# Reshaping a nanobody against a Clostridium DUF5050 protein

Our target is a DUF5050 domain-containing protein from Clostridium.

Target sequence: MKVDGTQKQKLSNFSVNSFVPYSGQILAFNSSDNNNLYSIDLKDLSTKRLEVMNGEDMKIFNGTIYFINVTNNRHLSKMTVDLATPKVSFNDFSDYEVNE

Starting nanobody, numbered sequentially rather than by an antibody scheme: DVQLQESGGGSVQAGGSLTLSCTASGLIFDSDIMGWYRQAPGKERELIATIGIRGITLYKDSVQGRFIITRDNTGDNTKSTVTLQMNRLKPEDTAVYYCNTLTYDGESETWGQGTRVTVSS

In silico complex, binder last:
């Protein structure tokens, strides 16, 4: 089926600095778009920019998503992603927290 | 139980190629997303390539264009083979390479022994 400009965004010039599987999709920091946060649906390659940010080195540990927040002095940060809304919330770890 | 065996690693000069293979024994469904990870000395294991439903792939930018993940569609769902063709290898590709399925939260509890790749300049 032909896809036109009214459908979901398709994968185009998409490079990622880091990515993790999450809730049946892939979450990624898109190197081709200023490391903004995207979701990627592997069933049809549709993509959605979830949040304007500048993140690197995404990981999941014990159900929590961690990343380096380049915009905020490369502090270690964690985030919560609700793909249905969608909604992204994140907090930088303070100077008092030790990255383990 | 699913068991994972990686193979095909070795030493190669920069610019060379290697093909890694992953044999998964046990129940592996065509709908599972499979991935290759690597762990360089002193670093955490990182996801570098995935292959999922209908053969759709995604690559980390540091390997895109050089690495190719493929999946062998056998008729026997008790065994599955996932392959990583690595071309134009660089010293920074030196790592132990692992394959696995991707879980809901991106965590996996079972890992194989991995296969070591060393790229000399």
């Amino acid at each position: 089926m032909k896809v036109d400009g009214t459908q979901k965004q398709k994968l185009s010039n998409f490079s990622v600095n880091s990515f993790v599987p999450y809730s049946g999709q892939i979450l990624a920091f898109n190197s081709s778009d200023n490391n903004n946060l995207y979701s990627i649906d592997l069933k049809d390659l549709s993509t959605k920019r979830l949040e304007v940010m500048n993140g690197e080195d995404m990981k999941i540990f014990n159900g929590t998503i961690y990343f380096i927040n380049v915009t905020n002095n490369r502090h270690l940060s964690k985030m919560t992603v609700d793909l249905a809304t969608p909604k992204v919330s994140f907090n930088d770890f303070s100077d008092y927290e030790v990255n383990e | 139980d699913v068991q994972l065996q990686e193979s095909g690693g070795g030493s190669v000069q920069a610019g060379g190629s290697l093909t890694l293979s992953c044999t998964a024994s046990g129940l592996i469904f065509d709908s599972d997303i499979m991935g290759w990870y690597r762990q360089a000395p002193g670093k955490e294991r990182e996801l570098i390539a995935t292959i999922g439903i209908r053969g759709i792939t995604l690559y980390k930018d540091s390997v895109q264009g050089r690495f190719i993940i493929t999946r062998d569609n056998t008729g026997d769902n008790t065994k599955s083979t996932v392959t990583l063709q690595m071309n134009r290898l660089k010293p920074e590709d030196t790592a132990v390479y692992y394959c696995n399925t991707l879980t809901y939260d991106g965590e996996s509890e079972t890992w194989g022994q991995g296969t070591r790749v060393t790229v000399s300049s």

Plausible as they may seem, all the structures and binding effects here are computed, not measured.

## Step 1. Positions 58, 59 and 105

We begin by changing the binder's leucine 58 to arginine and tyrosine 59 to glutamine in CDR2, and aspartate 105 to alanine in CDR3. The result is a large predicted loss, so the starting design remains our incumbent, the best so far.

Leu58 normally rests against the target's Phe19, Ile26 and Ile40, while the other two residues only graze the surface. The variant cannot be placed reliably. A charge in that hydrophobic patch is a likely culprit, though we have changed three things at once.

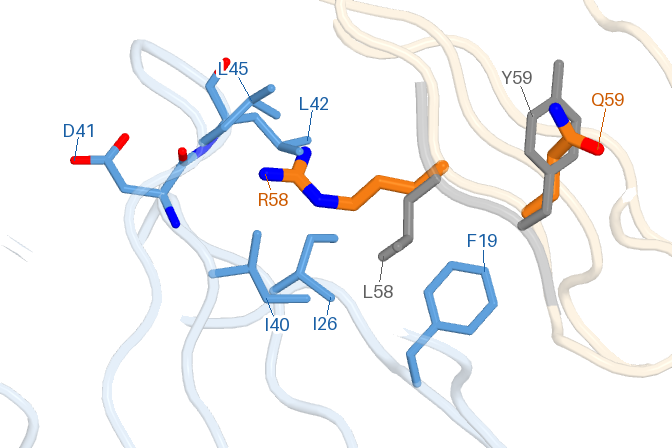
Leucine 58 to arginine and tyrosine 59 to glutamine on the earlier pose, with old side chains gray, new ones orange, and target residues, including Phe19, Ile26 and Ile40, blue. Each close-up shows one of several predicted models, with close polar atoms joined by dashes; the text goes by what most predictions agree on, which may be fewer bonds.

## Step 2. Positions 52, 56 and 105

Next come glycine 52 to asparagine and isoleucine 56 to tryptophan in CDR2, with aspartate 105 to glutamate. Together they are predicted to improve binding, and all three carry forward.

Ile56 touched the target's Leu42, Lys43 and Leu45; in a shifted pose, Trp56 meets Ile40 and Leu45. The binder's Leu58 and Asp61 pick up target Val16 and Asn17, respectively, and its Tyr104 forms a backbone hydrogen bond with target Gly24. Since Asn52 and Glu105 make little or no contact, we may suspect the tryptophan, but this step does not isolate it.

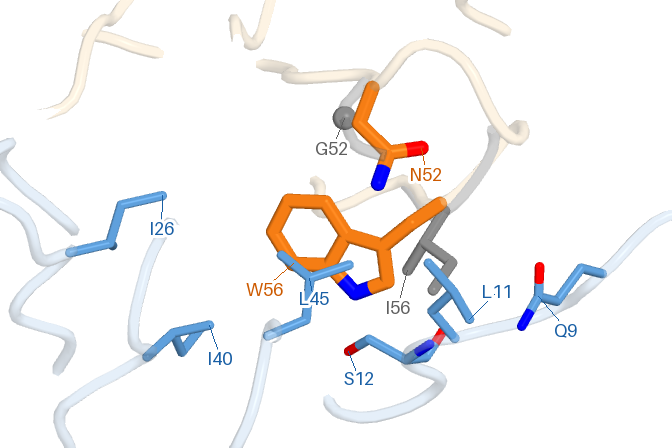
Isoleucine 56 to tryptophan and glycine 52 to asparagine in the new pose, near target Ile26, Ile40 and Leu45.

## Step 3. Position 56

Now take tryptophan 56 to serine alone. By the model, this variant is far less likely to bind than the incumbent.

Serine keeps the target's Leu45 but cannot reach Ile40. The binder's Leu58 takes up that contact, while its Tyr104 loses target Lys43. The broad indole ring apparently covers hydrophobic surface that a small polar group cannot.

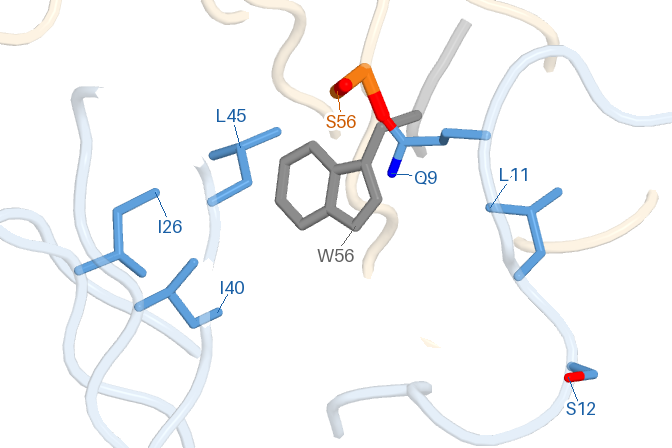
Tryptophan 56 to serine, beside target Ile26, Ile40 and Leu45.

## Step 4. Positions 53 and 56

Within CDR2, we pair isoleucine 53 to arginine with tryptophan 56 to asparagine. The predicted effect is strongly negative.

No dependable pose emerges. Ile53 had no stable contact, whereas Trp56 lay against the target's Ile40 and Leu45, so losing the ring is the simpler explanation, although the arginine may contribute.

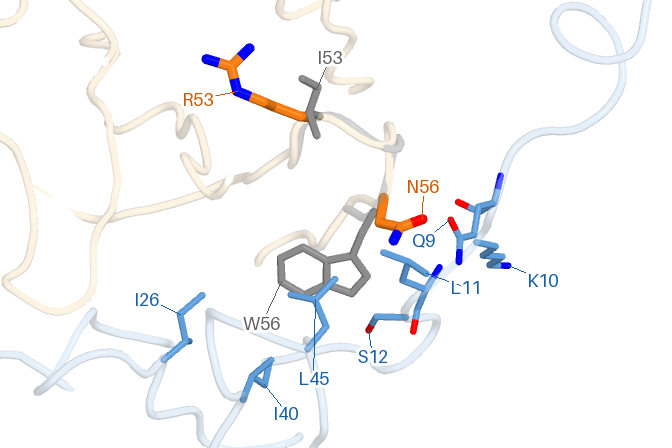
Tryptophan 56 to asparagine and isoleucine 53 to arginine on the earlier pose, near target Leu11, Ile40 and Leu45.

## Step 5. Position 104

Over in CDR3, we change tyrosine 104 to alanine. This is predicted to impair binding, and the incumbent stays.

Notice that the backbone hydrogen bond to the target's Gly24 survives, since it needs no side chain. What disappears is the packing against Gly24 and Lys43, and the pose moves. That suggests the ring adds something of its own.

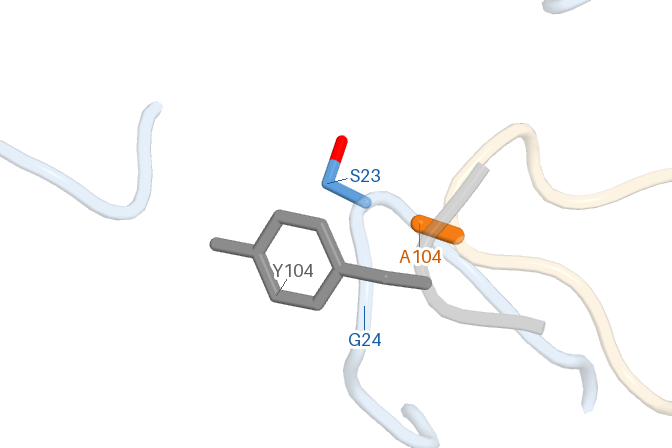
Tyrosine 104 to alanine in the new pose, beside target Ser23 and Gly24.

## Step 6. Positions 52, 55 and 56

Here CDR2 takes asparagine 52 to isoleucine, glycine 55 to leucine and tryptophan 56 to valine. We get a large predicted loss.

Of the original three, only Trp56 made substantial contact, with the target's Ile40 and Leu45, and the variant's placement is uncertain. Valine may be too short, or the loop may need glycine's flexibility. Hydrophobic character alone seems insufficient.

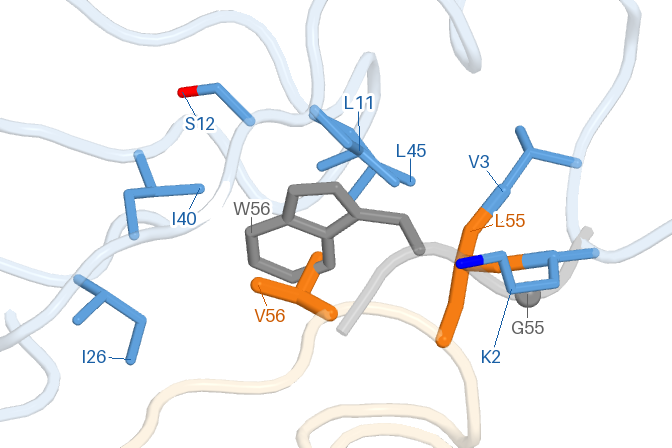
Tryptophan 56 to valine and glycine 55 to leucine, near target Val3, Ile40 and Leu45.

## Step 7. Positions 33 and 102

Consider isoleucine 33 to leucine in CDR1, with leucine 102 to glutamine in CDR3. The predicted effect is positive, and this becomes the incumbent.

Leu33 keeps the target's Leu42 and adds Pro21, which Gln102 touches just as leucine did. As the pose shifts, the binder's Leu47 gains Pro21, its Glu107 loses it, and its Trp56 reaches Leu42. A better fit around these two nonpolar target residues may explain the result, but we cannot credit either mutation separately.

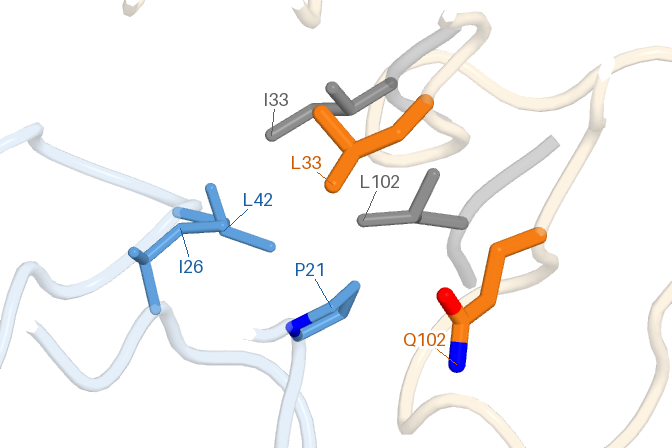
Isoleucine 33 to leucine and leucine 102 to glutamine in the new pose, with target Pro21, Ile26 and Leu42.

## Step 8. Positions 55, 58 and 102

We now combine glycine 55 to valine, leucine 58 to phenylalanine and glutamine 102 to isoleucine. The combination is predicted to impair binding severely.

In the incumbent, Leu58 sits against target Val16 and Phe19, Gln102 meets target Pro21, and Gly55 skims the target's N-terminal stretch. The variant has no trustworthy pose, so crowding by the larger CDR2 side chains is only a guess.

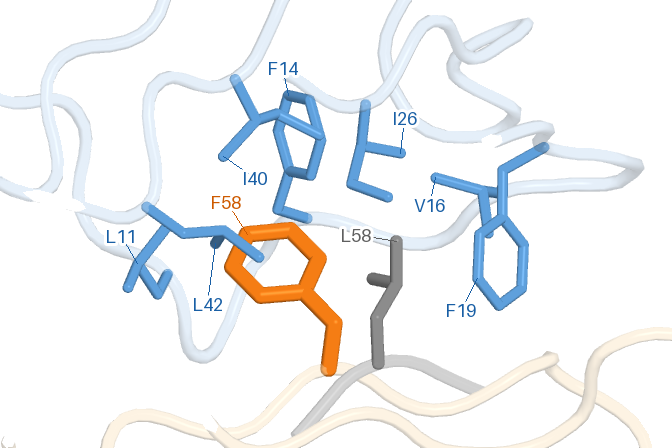
Leucine 58 to phenylalanine, among target Val16, Phe19, Ile26 and Ile40.

## Step 9. Positions 50, 54 and 58

This step changes threonine 50 to methionine, arginine 54 to glutamine and leucine 58 to methionine, all in CDR2. The model finds the variant less likely to bind.

Met50 keeps the target's Phe19 and adds Ile26. Met58 keeps target Val16 and Phe19 and adds Phe14 and Ile40, while Gln54 loses a faint touch on target Val3. These contacts don't explain the outcome, and they remind us that touching more residues need not mean fitting better.

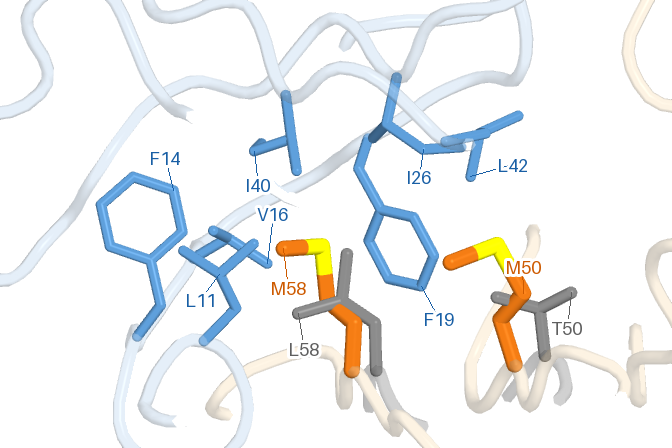
Leucine 58 to methionine and threonine 50 to methionine, with target Phe14, Val16, Phe19, Ile26 and Ile40.

## Step 10. Position 56

We return to tryptophan 56 to serine, now on the current incumbent. It gives a predicted loss.

By this point Trp56 spans the target's Ile26, Ile40, Leu42 and Leu45. Serine keeps only Leu42, whose backbone hydrogen-bonds with both Ser56 and the binder's Asn52. The binder's Leu58 gains Ile26 and Ile40, but its Leu33 loses Leu42. The new hydrogen bonds apparently cannot replace the ring's packing.

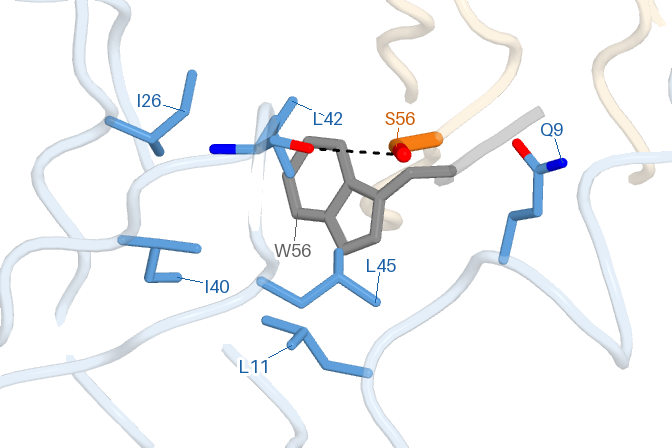
Tryptophan 56 to serine, facing target Ile26, Ile40, Leu42 and Leu45.

## Step 11. Positions 58 and 59

What about leucine 58 to aspartate with tyrosine 59 to arginine? The predicted effect is strongly negative.

Leu58 lay against the target's Val16 and Phe19, which Tyr59 only brushed, and the model now settles on no clear arrangement. Burying a carboxylate against nonpolar groups is costly, which makes aspartate the leading suspect, though it is not tested alone.

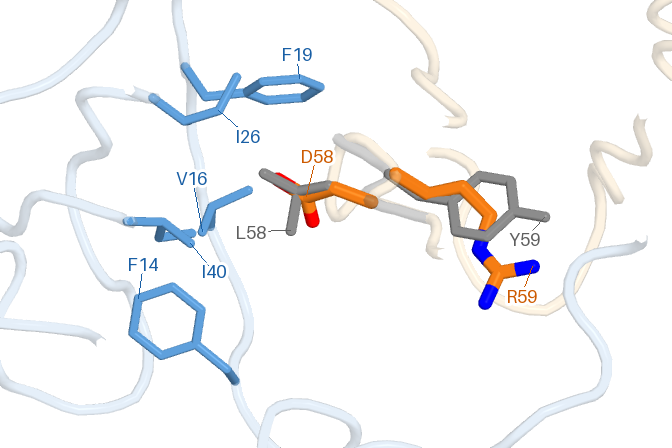
Leucine 58 to aspartate and tyrosine 59 to arginine on the earlier pose, near target Val16 and Phe19.

## Step 12. Position 33

In CDR1, we change leucine 33 to phenylalanine. This mutation is predicted to impair binding.

The ring still meets the target's Pro21 and Leu42, but look at the rest of the binder. Leu47 and Gln102 both lose target Pro21, and Trp56 loses target Ile26. The extra bulk may hold these side chains away from the surface.

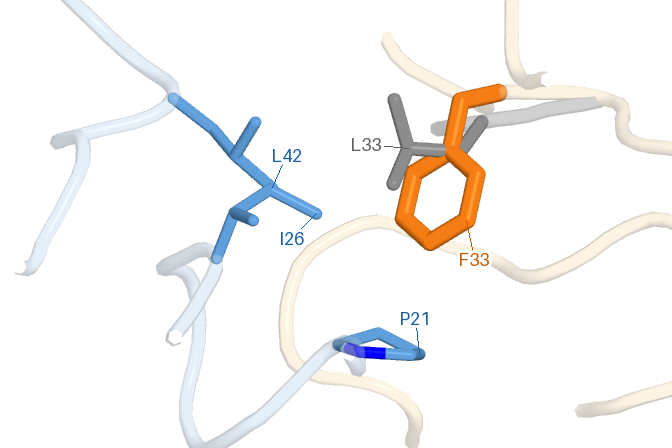
Leucine 33 to phenylalanine, beside target Pro21, Ile26 and Leu42.

## Step 13. Position 58

Next is leucine 58 to isoleucine, on its own. The variant is much less likely to bind, by the model.

Isoleucine keeps the target's Phe19 but trades Val16 for Leu11, and the binder's Arg54 gains a hydrogen bond to the backbone of target Lys43. Leucine and isoleucine are the same size and differ in where they branch, so we infer that shape matters here.

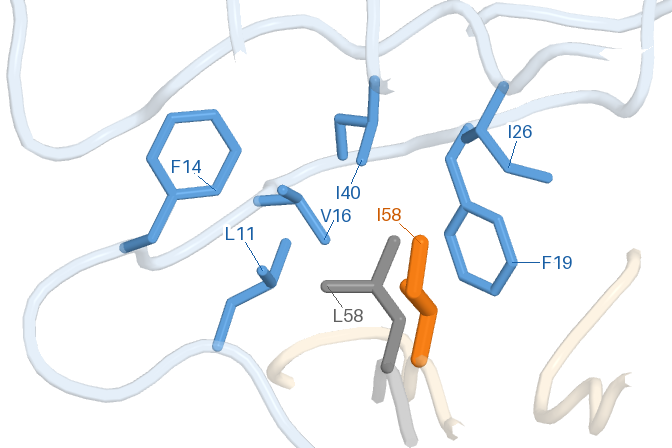
Leucine 58 to isoleucine, with target Leu11, Val16 and Phe19.

## Step 14. Positions 33 and 53

Now leucine 33 to valine comes with isoleucine 53 to phenylalanine. The predicted loss is large.

Leu33 bridged the target's Pro21 and Leu42, while Ile53 hardly reached target Val3. Valine may be too short for that bridge, but without a reliable pose we cannot rule out trouble from the new ring.

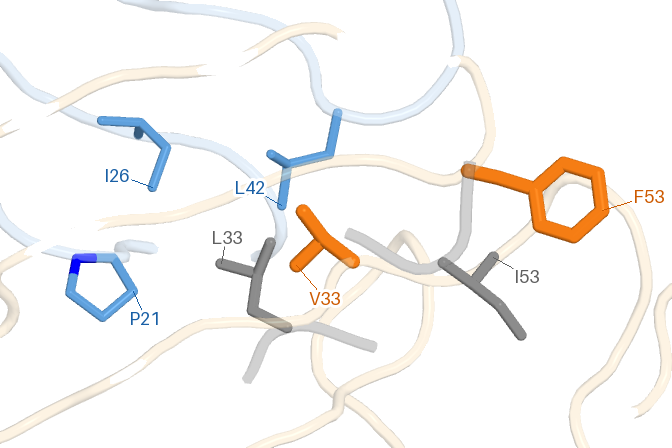
Leucine 33 to valine and isoleucine 53 to phenylalanine, with target Pro21, Ile26 and Leu42.

## Step 15. Positions 58 and 59

Here we have leucine 58 to tyrosine and tyrosine 59 to threonine. They are predicted to impair binding sharply.

The model cannot place this variant with confidence. A long ring with a polar tip may fit poorly where leucine met the target's Val16 and Phe19, and removing the binder's Tyr59 could also unsettle CDR2.

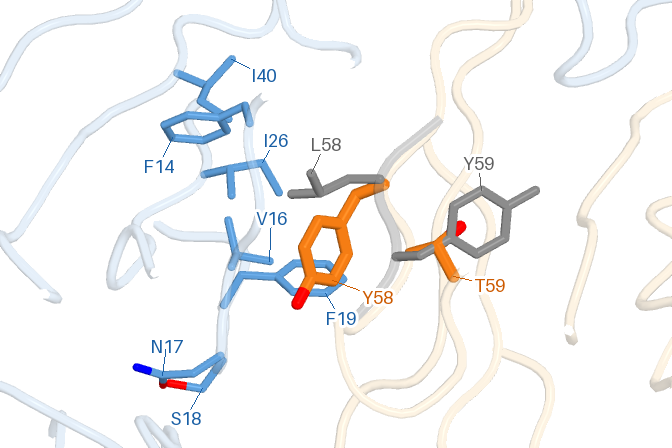
Leucine 58 to tyrosine and tyrosine 59 to threonine on the earlier pose, near target Val16, Asn17 and Phe19.

## Step 16. Position 29

Back in CDR1, we change phenylalanine 29 to serine. This brings a predicted gain, and the incumbent now carries Ser29.

Neither side chain makes lasting contact with the target, so the contacts offer no explanation. The pose does shift, and perhaps the mutation acts indirectly through the shape of the loop.

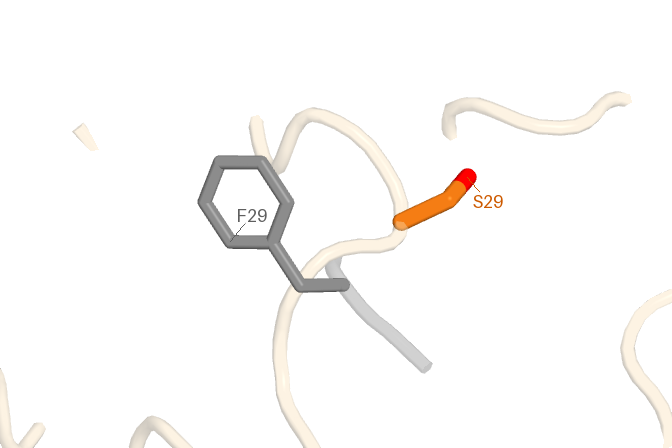
Phenylalanine 29 to serine in the new pose, with no target residue near enough to draw.

## Step 17. Positions 58 and 104

Take leucine 58 to histidine together with tyrosine 104 to proline. By the model, binding becomes far less likely.

No convincing pose is found. Histidine brings polarity to where leucine met the target's Val16 and Phe19. Proline removes the ring that lay against target Gly24, Leu42 and Lys43, and having no amide hydrogen, it may also disrupt the backbone bond to Gly24. Either mutation could be responsible.

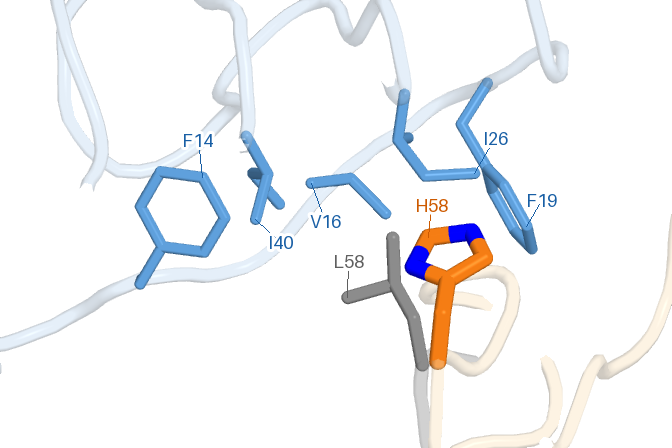
Leucine 58 to histidine on the earlier pose, near target Val16, Phe19 and Ile26.

## Step 18. Position 56

We change tryptophan 56 to tyrosine. The predicted effect is strongly negative.

Of the target's Ile26, Ile40, Leu42 and Leu45, tyrosine retains only Leu45. A new hydrogen bond from the binder's Arg54 to the backbone of target Lys43 does not appear to compensate. The patch seems to need the breadth of tryptophan's fused rings.

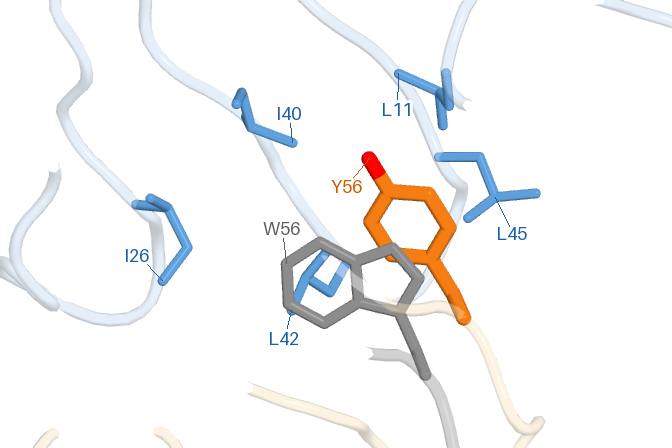
Tryptophan 56 to tyrosine, with target Ile26, Ile40, Leu42 and Leu45.

## Step 19. Positions 33, 50 and 58

This step combines leucine 33 to histidine, threonine 50 to aspartate and leucine 58 to lysine. The outcome is a large predicted loss, and the incumbent stands.

Between them, the original residues covered the target's Val16, Phe19, Pro21 and Leu42, all nonpolar. The variant has no well-defined placement, plausibly because its polar and charged groups would give up water there without finding partners.

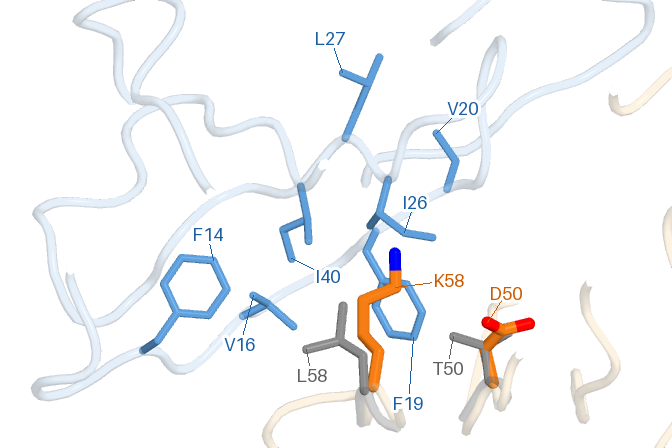
Leucine 58 to lysine and threonine 50 to aspartate on the earlier pose, near target Val16, Phe19 and Ile26.

## What this target wants

The best design overall is the incumbent from step 16: DVQLQESGGGSVQAGGSLTLSCTASGLISDSDLMGWYRQAPGKERELIATINIRGWTLYKDSVQGRFIITRDNTGDNTKSTVTLQMNRLKPEDTAVYYCNTQTYEGESETWGQGTRVTVSS

It carries phenylalanine 29 to serine, isoleucine 33 to leucine, glycine 52 to asparagine, isoleucine 56 to tryptophan, leucine 102 to glutamine and aspartate 105 to glutamate. By the model, it is far more likely to bind than the starting design, and its interface is predicted with confidence.

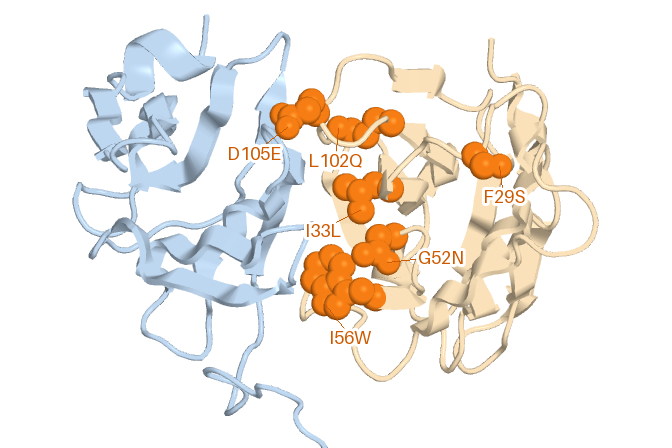
The whole final complex, with the target pale blue, the binder pale orange and side chains that differ from the start as orange spheres.

The predictions favor a closely fitted hydrophobic center built on CDR2. They prefer tryptophan at binder position 56, spanning the target's Ile26, Ile40, Leu42 and Leu45, and leucine at 58, against target Val16 and Phe19. In CDR1, they favor a medium-sized aliphatic side chain at 33, where leucine bridges target Pro21 and Leu42. In CDR3, they favor tyrosine at 104, which adds ring packing to a backbone hydrogen bond with target Gly24.

Around that center, the binder's Leu47, Thr50 and Gln102 together cover target Phe19 and Pro21. In the framework, Lys60 hydrogen-bonds to target Asn17, Asp61 does so to target Val16 and Ser31, and Glu44 rests against target Lys59. None of these binder residues is tested alone, so their individual importance remains open.

The predictions argue against shrinking residues 56 or 104, putting a bulky ring at 33, or bringing charges onto the hydrophobic patch, though that last lesson comes from combined mutations. Above all, they favor the exact shapes at 56 and 58, where even tyrosine for tryptophan or isoleucine for leucine brings a large predicted loss.